User: The target is a threonine transporter from Pseudoalteromonas: MDKVKIFNTDVEAGLRSISLLNAIYPESMGFEDLLKFDYILIYSGDFEGPDSLHPQLPNRKGELAVRRSLVREGIALMKKFGMIQSKCRKGGIFYSATEEVEPFLKLMKSEYSAKLKDNSIWCANNIAFLKKANLNVLFKD

The starting design is a 70-residue minibinder: MKKEKREELLEKLLEQENSNYYKEIDSLLDKALKAKDPKEKVKYMKELIEVVDDYQQKRYKIYKEIFKIQ

The two are predicted to dock like this:
Amino acid sequence: MDKVKIFNTDVEAGLRSISLLNAIYPESMGFEDLLKFDYILIYSGDFEGPDSLHPQLPNRKGELAVRRSLVREGIALMKKFGMIQSKCRKGGIFYSATEEVEPFLKLMKSEYSAKLKDNSIWCANNIAFLKKANLNVLFKD
Amino acid sequence: MKKEKREELLEKLLEQENSNYYKEIDSLLDKALKAKDPKEKVKYMKELIEVVDDYQQKRYKIYKEIFKIQ
């Protein structure tokens, strides 16, 4: 399809998801946490973290809705590639990185990707604190 | 420059790049998903990842120039 995706693609969301999951390997994370950390990873500067990867744009609430779809599709794609595995447990479906992730992440050598990986590690090192963040409060007018 | 004007400029600068990018990744995705030889599948996945990395870096440079982020 020819529809232009304004901010990112499902492939990009998938690659961010495997970067985050690799940083917490072998731990797992549910979808809502993955979605939350996808936002925090990109806008880490708003959470006292490293510099943000993307500028803040005006339609934050609409952005979150689009992001949910992209993250869901990105996870599904990475499962097809064997980079994400899932397990059904009490409390829902949990996702983790496979061993295939690390070699593929090393192919991403750009400055952007280096910062993406750094932000992923920062998320992993601060996960308990960041899980408490309420994203709805952060989208105030 | 106001943030709204910068967003409009960003969209304009990326419009042609986005179209070419989406076409290229759609093609590589299709090849990677359909490949039956594991070596070919890995080849297309690597090409896909490299294309995405290059595009994300181009967009990141534009972000820094237009929005003056670090």
């Amino acid at each position: 399809m020819d529809k232009v995706k304004i901010f990112n693609t499902d492939v990009e969301a998938g690659l961010r998801s495997i970067s985050l999951l690799n940083a917490i390997y072998p731990e797992s994370m549910g979808f809502e946490d993955l979605l939350k950390f996808d936002y925090i990873l990109i806008y880490s500067g708003d959470f006292e973290g490293p510099d943000s990867l993307h500028p803040q744009l005006p339609n934050r609430k609409g952005e979150l809705a689009v992001r949910r779809s992209l993250v869901r599709e990105g996870i599904a794609l990475m499962k097809k590639f064997g980079m994400i595995q899932s397990k059904c447990r009490k409390g829902g479906i949990f996702y983790s990185a496979t061993e295939e992730v690390e070699p593929f992440l090393k192919l991403m050598k750009s400055e952007y990707s280096a910062k993406l990986k750094d932000n992923s590690i920062w998320c992993a090192n601060n996960i308990a604190f960041l899980k408490k963040a309420n994203l709805n409060v952060l989208f105030k007018d | 420059m106001k943030k709204e004007k910068r967003e409009e400029l960003l969209e304009k600068l990326l419009e042609q790049e986005n179209s070419n990018y989406y076409k290229e990744i759609d093609s590589l995705l299709d090849k990677a998903l359909k490949a039956k030889d594991p070596k070919e599948k890995v080849k297309y996945m690597k090409e896909l990842i490299e294309v995405v990395d290059d595009y994300q870096q181009k967009r990141y440079k534009i972000y820094k120039e237009i929005f003056k982020i670090q």

Where do they meet?

Advisor: Two binder helices cover a hydrophobic target patch around Leu15, Phe81, Phe104 and Met108, a polar stretch from Lys109 to Ser113, and a loop around Pro55. All structures and outcomes here are computed predictions, not laboratory measurements.

User: With the starting design as the template, what does arginine in place of Lys3 do?

Advisor: Lys3 rests against target Gln56. The edit is predicted to be neutral. Arginine hydrogen-bonds to that residue's backbone, apparently an even trade.

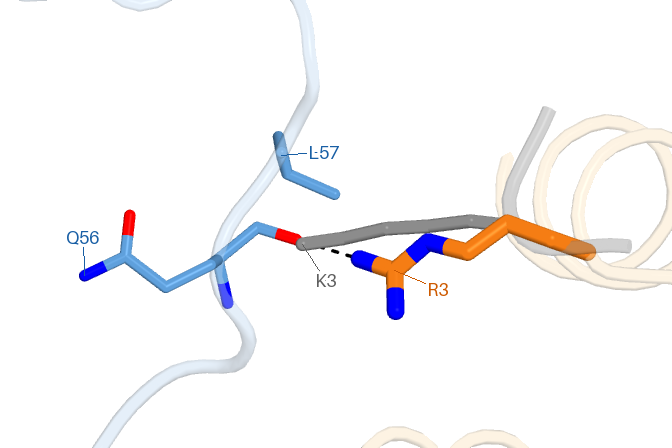
Arginine in place of Lys3 near target Gln56 and Leu57, with the old side chain gray, the new one orange and the target blue. Dashes in these pictures mark polar contacts in a single prediction; the discussion ignores those that don't recur across predictions.

User: Proline in place of Glu7?

Advisor: Glu7 lies against target Leu57 and Pro58. Predicted binding is unchanged. Proline keeps only Pro58, suggesting the Leu57 contact is dispensable.

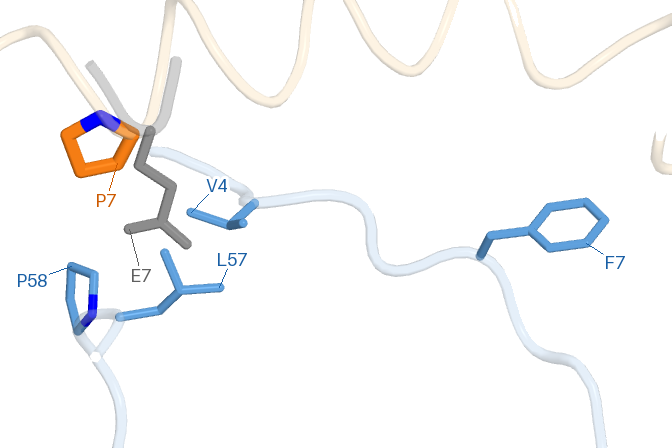
Proline in place of Glu7, near target Leu57 and Pro58.

User: What about tyrosine in place of Asp26?

Advisor: Asp26 only grazes target Met1. Tyrosine is predicted to be tolerated. It just brushes target Asp10, probably too peripheral a contact to matter.

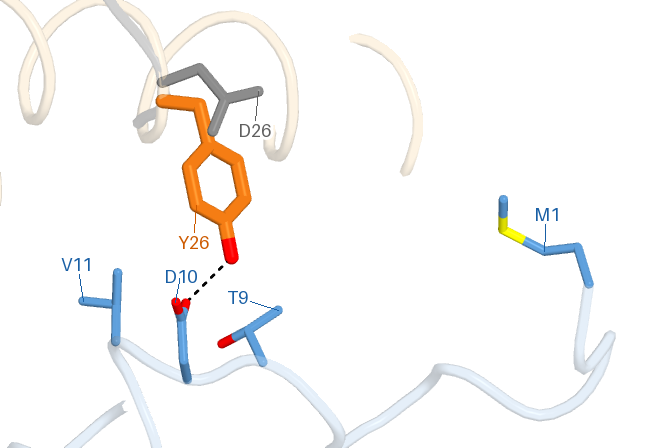
Tyrosine in place of Asp26, with target Met1 and Asp10.

User: And phenylalanine in place of Tyr60?

Advisor: Tyr60 sits among target Leu53, Glu111, Tyr112 and Lys115. This mutant scores level with the template. Phenylalanine keeps those partners, so the hydroxyl seems unnecessary.

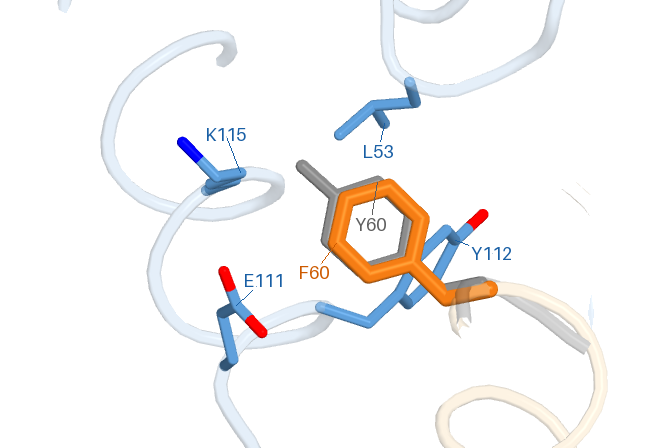
Phenylalanine in place of Tyr60, among target Leu53, Glu111, Tyr112 and Lys115.

User: How about leucine in place of Met45, threonine in place of Lys46 and arginine in place of Glu50?

Advisor: On the target, Met45 contacts Phe81 and Phe104, Lys46 contacts Phe104 and Leu107, and Glu50 skims Leu107. Together the edits are predicted to be neutral. Leucine adds target Met83, threonine gives up Phe104, and arginine stays marginal, so small gains and losses may cancel.

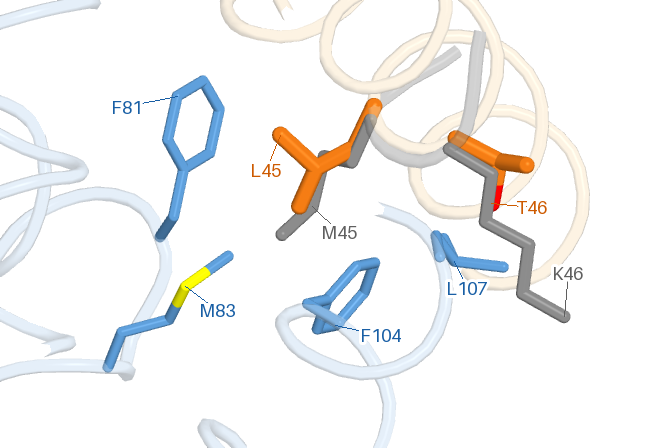
Leucine in place of Met45 and threonine in place of Lys46, with target Phe81, Met83, Phe104 and Leu107.

User: Glutamine in place of Glu7?

Advisor: Glu7 touches Leu57 and Pro58 in the target loop. Predicted binding is unchanged. Like proline, glutamine retains only Pro58, and the negative charge appears unimportant.

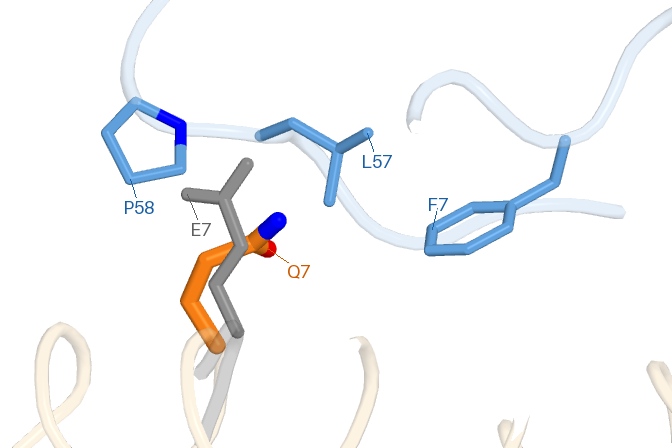
Glutamine in place of Glu7, near target Phe7, Leu57 and Pro58.

User: What about tryptophan in place of Leu29, serine in place of Asp53 and leucine in place of Phe67?

Advisor: Leu29 contacts target Leu77 and Phe81, and Phe67 contacts target Pro55 and Leu57. Asp53 hydrogen-bonds to the target backbone at Lys109 and Ser110, and to the Ser110 and Ser113 side chains. The mutant scores far below the template. No reliable bound arrangement emerges, so its contacts are unknown. Short, uncharged serine probably cannot sustain aspartate's network, but either other edit could contribute.

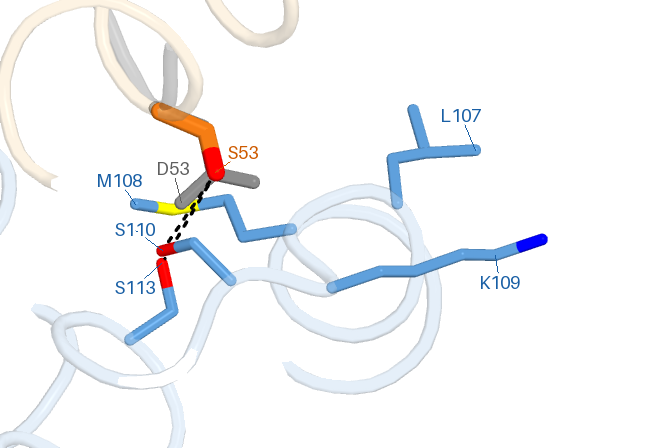
Serine in place of Asp53, with target Met108, Lys109, Ser110 and Ser113.

User: Phenylalanine in place of Arg59?

Advisor: Arg59 forms a salt bridge with target Glu12 and a hydrogen bond to the backbone of target Phe7. The edit is predicted to be tolerated, without gain. The ring settles against target Phe7, His54, Pro55 and Tyr112, plausibly making up for the lost polar bonds.

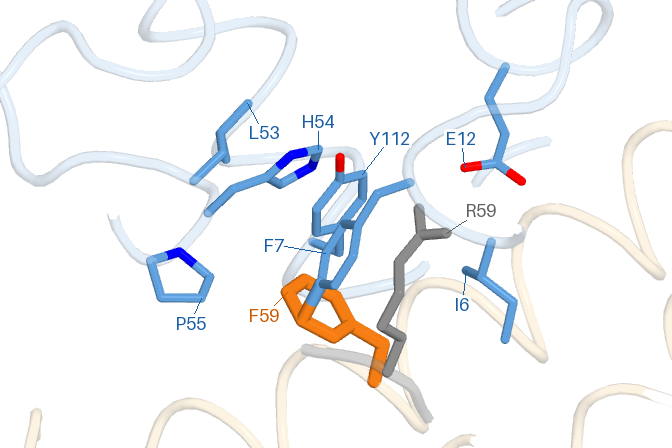
Phenylalanine in place of Arg59, with target Phe7, Glu12, His54, Pro55 and Tyr112.

User: And phenylalanine in place of Leu29?

Advisor: Leu29 leans on target Leu77 and Phe81. This edit is expected to reduce affinity. Phenylalanine keeps both partners, but binder Leu33 loses target Leu77, so the larger ring may crowd a surface that leucine already fits.

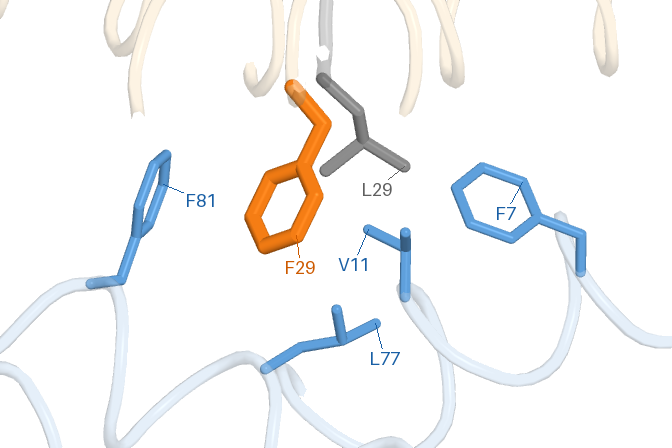
Phenylalanine in place of Leu29, beside target Leu77 and Phe81.

User: Glutamine in place of Glu50?

Advisor: Glu50 hardly reaches target Leu107. The edit is predicted to be neutral. Glutamine is equally peripheral, which may explain why removing the charge matters little.

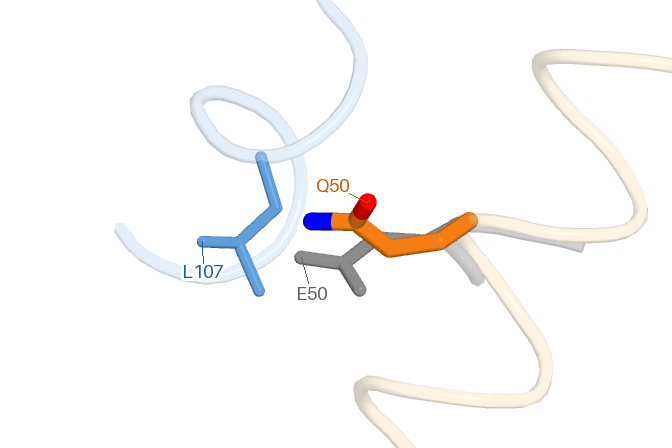
Glutamine in place of Glu50, near target Leu107.

User: How about serine in place of Ala32, tyrosine in place of Met45 and leucine in place of Tyr63?

Advisor: On the target, Ala32 touches Phe81, Met45 touches Phe81 and Phe104, and Tyr63 touches His54 and Pro55. The combination is predicted to be deleterious. Serine nearly loses Phe81, tyrosine adds target Met83, and leucine trades His54 for target Phe7. Poorer packing at Phe81 or the loop could be responsible, but the edits cannot be separated.

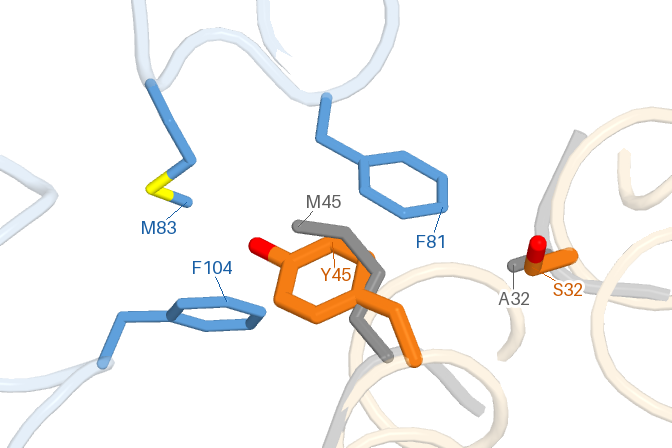
Tyrosine in place of Met45 and serine in place of Ala32, with target Phe81, Met83 and Phe104.

User: Leucine in place of Glu17?

Advisor: Glu17 has no consistent contact with the target. Predicted binding is improved, and this mutant becomes the template. Leucine has no consistent partner either, so the contacts do not explain the gain. An effect on the binder's own helices is possible.

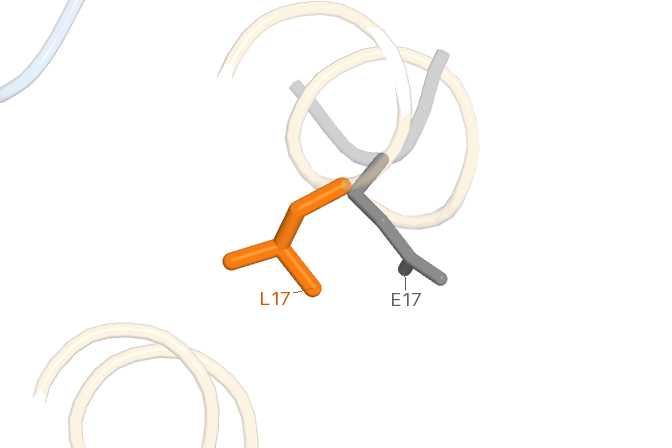
Leucine in place of Glu17, with no target residue close enough to show.

User: What about tyrosine in place of Leu10, alanine in place of Asp26 and phenylalanine in place of Ile49?

Advisor: Leu10 grazes target Leu57, Asp26 now has no regular partner, and Ile49 contacts target Leu15, Phe104 and Met108. The mutant is expected to enhance affinity, and all three edits join Leu17 in the template.

Phe49 keeps isoleucine's partners and also reaches target Ile18, Met78 and Met83. Tyr10 lies against target Pro55 and Leu57, while Ala26 brushes target Asn8. Filling the hydrophobic pocket more fully and covering the loop are both plausible reasons, though neither is tested alone.

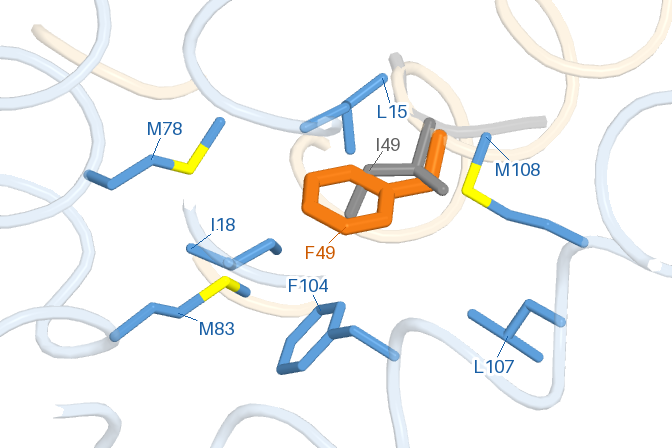
Phenylalanine in place of Ile49, among target Leu15, Ile18, Met78, Met83, Phe104 and Met108.

User: Serine in place of Ala26, tryptophan in place of Met45 and phenylalanine in place of Tyr63?

Advisor: On the target, Ala26 skims Asn8, Met45 contacts Phe81 and Phe104, and Tyr63 contacts Leu53, His54 and Pro55. Predicted binding is unchanged, so the template stays. Serine hydrogen-bonds to Asn8, phenylalanine keeps the loop contacts, and tryptophan adds target Leu77, Met78 and Met83. However, binder Leu29, Leu33 and Leu48 all lose some packing, so tryptophan may gain at its neighbors' expense.

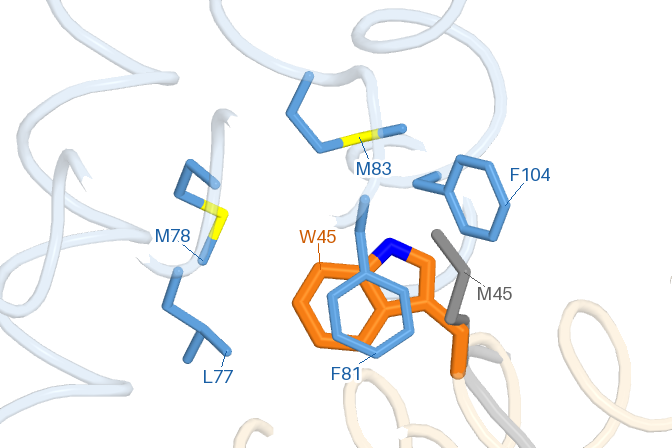
Tryptophan in place of Met45, with target Leu77, Met78, Phe81, Met83 and Phe104.

User: And serine in place of Glu7?

Advisor: In this template, Glu7 again meets target Leu57 and Pro58. Serine is predicted to be neutral. It keeps just Pro58, as proline and glutamine do, suggesting a permissive position.

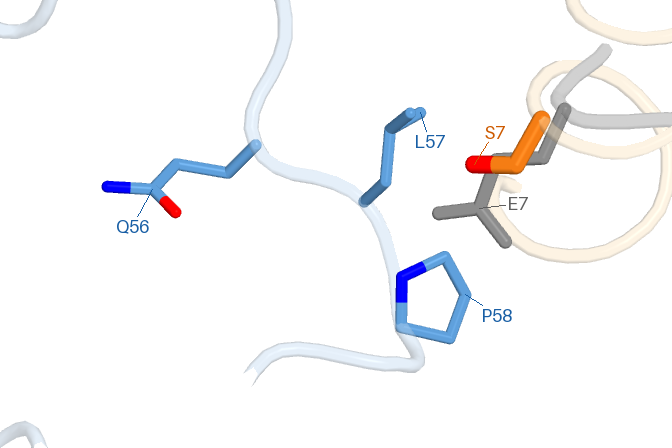
Serine in place of Glu7, near target Gln56, Leu57 and Pro58.

User: How about glutamate in place of Leu48, glycine in place of Asp53 and phenylalanine in place of Tyr60?

Advisor: Leu48 touches target Phe81, Asp53 bonds to target Lys109, Ser110 and Ser113, and Tyr60 contacts target Leu53, Glu111, Tyr112 and Lys115. This mutant is predicted to be severely damaging.

The binder shifts on the target: glutamate meets Val11, glycine only grazes Tyr112, and phenylalanine lies on Leu53, His54 and Pro55. Since Phe60 alone is neutral in the starting design, the likelier causes are the lost aspartate network and a charge introduced beside hydrophobic surface.

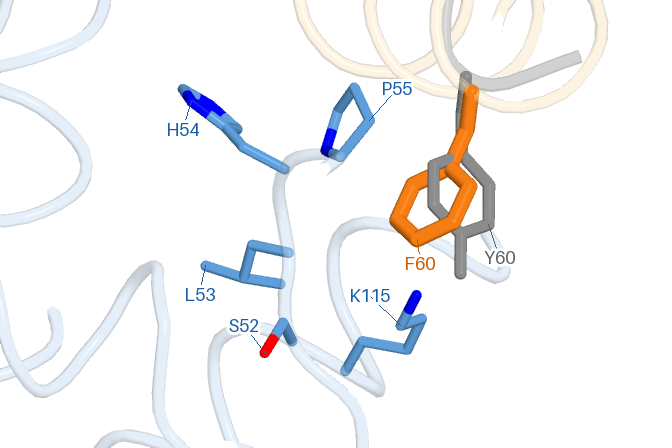
Phenylalanine in place of Tyr60, with the old binder laid onto the new pose, near target Leu53, His54, Pro55 and Lys115.

User: Leucine in place of Glu11, alanine in place of Leu33 and histidine in place of Phe49?

Advisor: Glu11 forms a salt bridge with target Arg60, Leu33 contacts target Leu77, Lys80 and Phe81, and Phe49 fills the hydrophobic pocket. Predicted binding is greatly reduced.

Leucine exchanges the salt bridge for contact with target Phe7, and alanine loses touch with the target. Histidine meets only target Phe104, Leu107 and Met108, and its smaller, more polar ring probably suits the pocket poorly. Any of these losses could contribute.

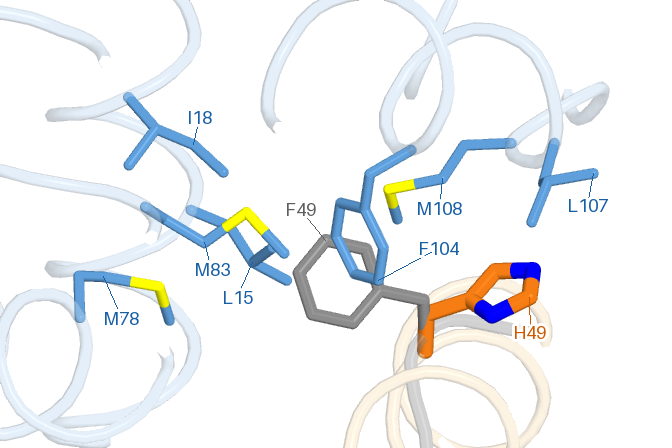
Histidine in place of Phe49, with target Leu15, Ile18, Met78, Met83, Phe104, Leu107 and Met108.

User: What about phenylalanine in place of Tyr10, arginine in place of Ala32 and methionine in place of Tyr63?

Advisor: On the target, Tyr10 covers Pro55 and Leu57, Ala32 touches Phe81, and Tyr63 meets Leu53, His54 and Pro55. The mutant scores below the template. Phenylalanine disengages from the loop and methionine loses Leu53. Arginine still touches Phe81, but binder Leu33 and Phe49 lose target Leu77 and Met78, respectively. Both thinner loop coverage and crowding by arginine may matter.

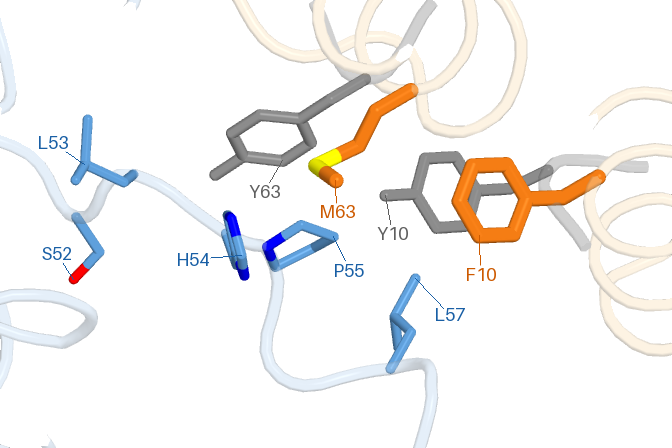
Methionine in place of Tyr63 and phenylalanine in place of Tyr10, near target Leu53, His54, Pro55 and Leu57.

User: Threonine in place of Asp53, arginine in place of Tyr55 and isoleucine in place of binder Gln56?

Advisor: Asp53 bonds to the target's polar stretch, Tyr55 touches target Glu12, and binder Gln56 touches target Glu12 and Tyr112. These edits are expected to reduce affinity sharply. The binder changes position, and threonine contacts Tyr112 without making aspartate's hydrogen bonds. Isoleucine keeps glutamine's partners, and arginine forms a salt bridge with Glu12. The missing network is a likely cause, though it is not isolated.

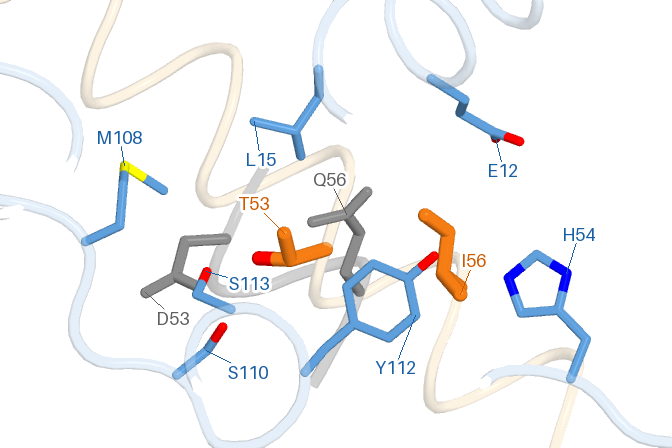
Threonine in place of Asp53 and isoleucine in place of binder Gln56, with target Glu12, Ser110, Tyr112 and Ser113.

User: Which design is best overall?

Advisor: The template carrying Tyr10, Leu17, Ala26 and Phe49 scores above the start and has a confidently predicted interface.

Its sequence is: MKKEKREELYEKLLEQLNSNYYKEIASLLDKALKAKDPKEKVKYMKELFEVVDDYQQKRYKIYKEIFKIQ

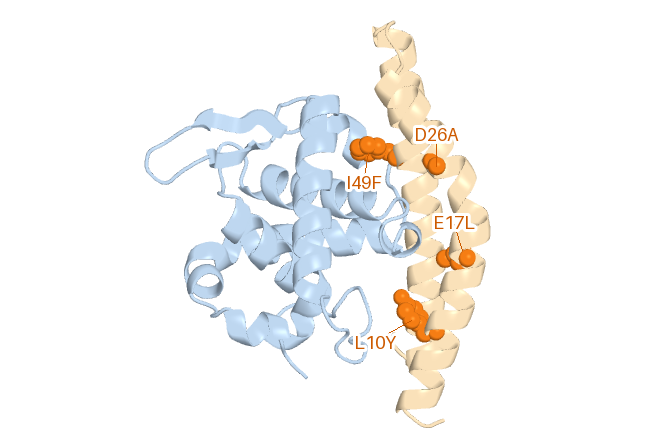
The final complex, with the target pale blue, the binder pale orange and side chains that differ from the start as orange spheres.

User: What does this target want from a binder?

Advisor: The predictions favor a large hydrophobic side chain at binder position 49, where phenylalanine reaches target Ile18, Met78 and Met83. Around it, binder Leu29, Ala32, Leu33, Met45 and Leu48 cover the surface near target Leu77 and Phe81. Extra bulk there shows no benefit, and phenylalanine at 29 is unfavorable on its own.

They also favor aspartate at binder position 53, where a carboxylate can accept hydrogen bonds from the target's backbone and serines. Every mutant lacking it scores far lower, although each carries other edits. Aromatic rings at binder positions 10, 60 and 63 suit the target loop around Pro55, with phenylalanine tolerated at 60 and 63. Leucine is favored at 17 for reasons the contacts leave open, while binder positions 3, 7, 26, 50 and 59 accept the substitutions tried.

The predictions argue against crowding the Phe81 surface, and against combinations that remove Asp53, trim Leu33 or put polar side chains at binder positions 32, 48 or 49.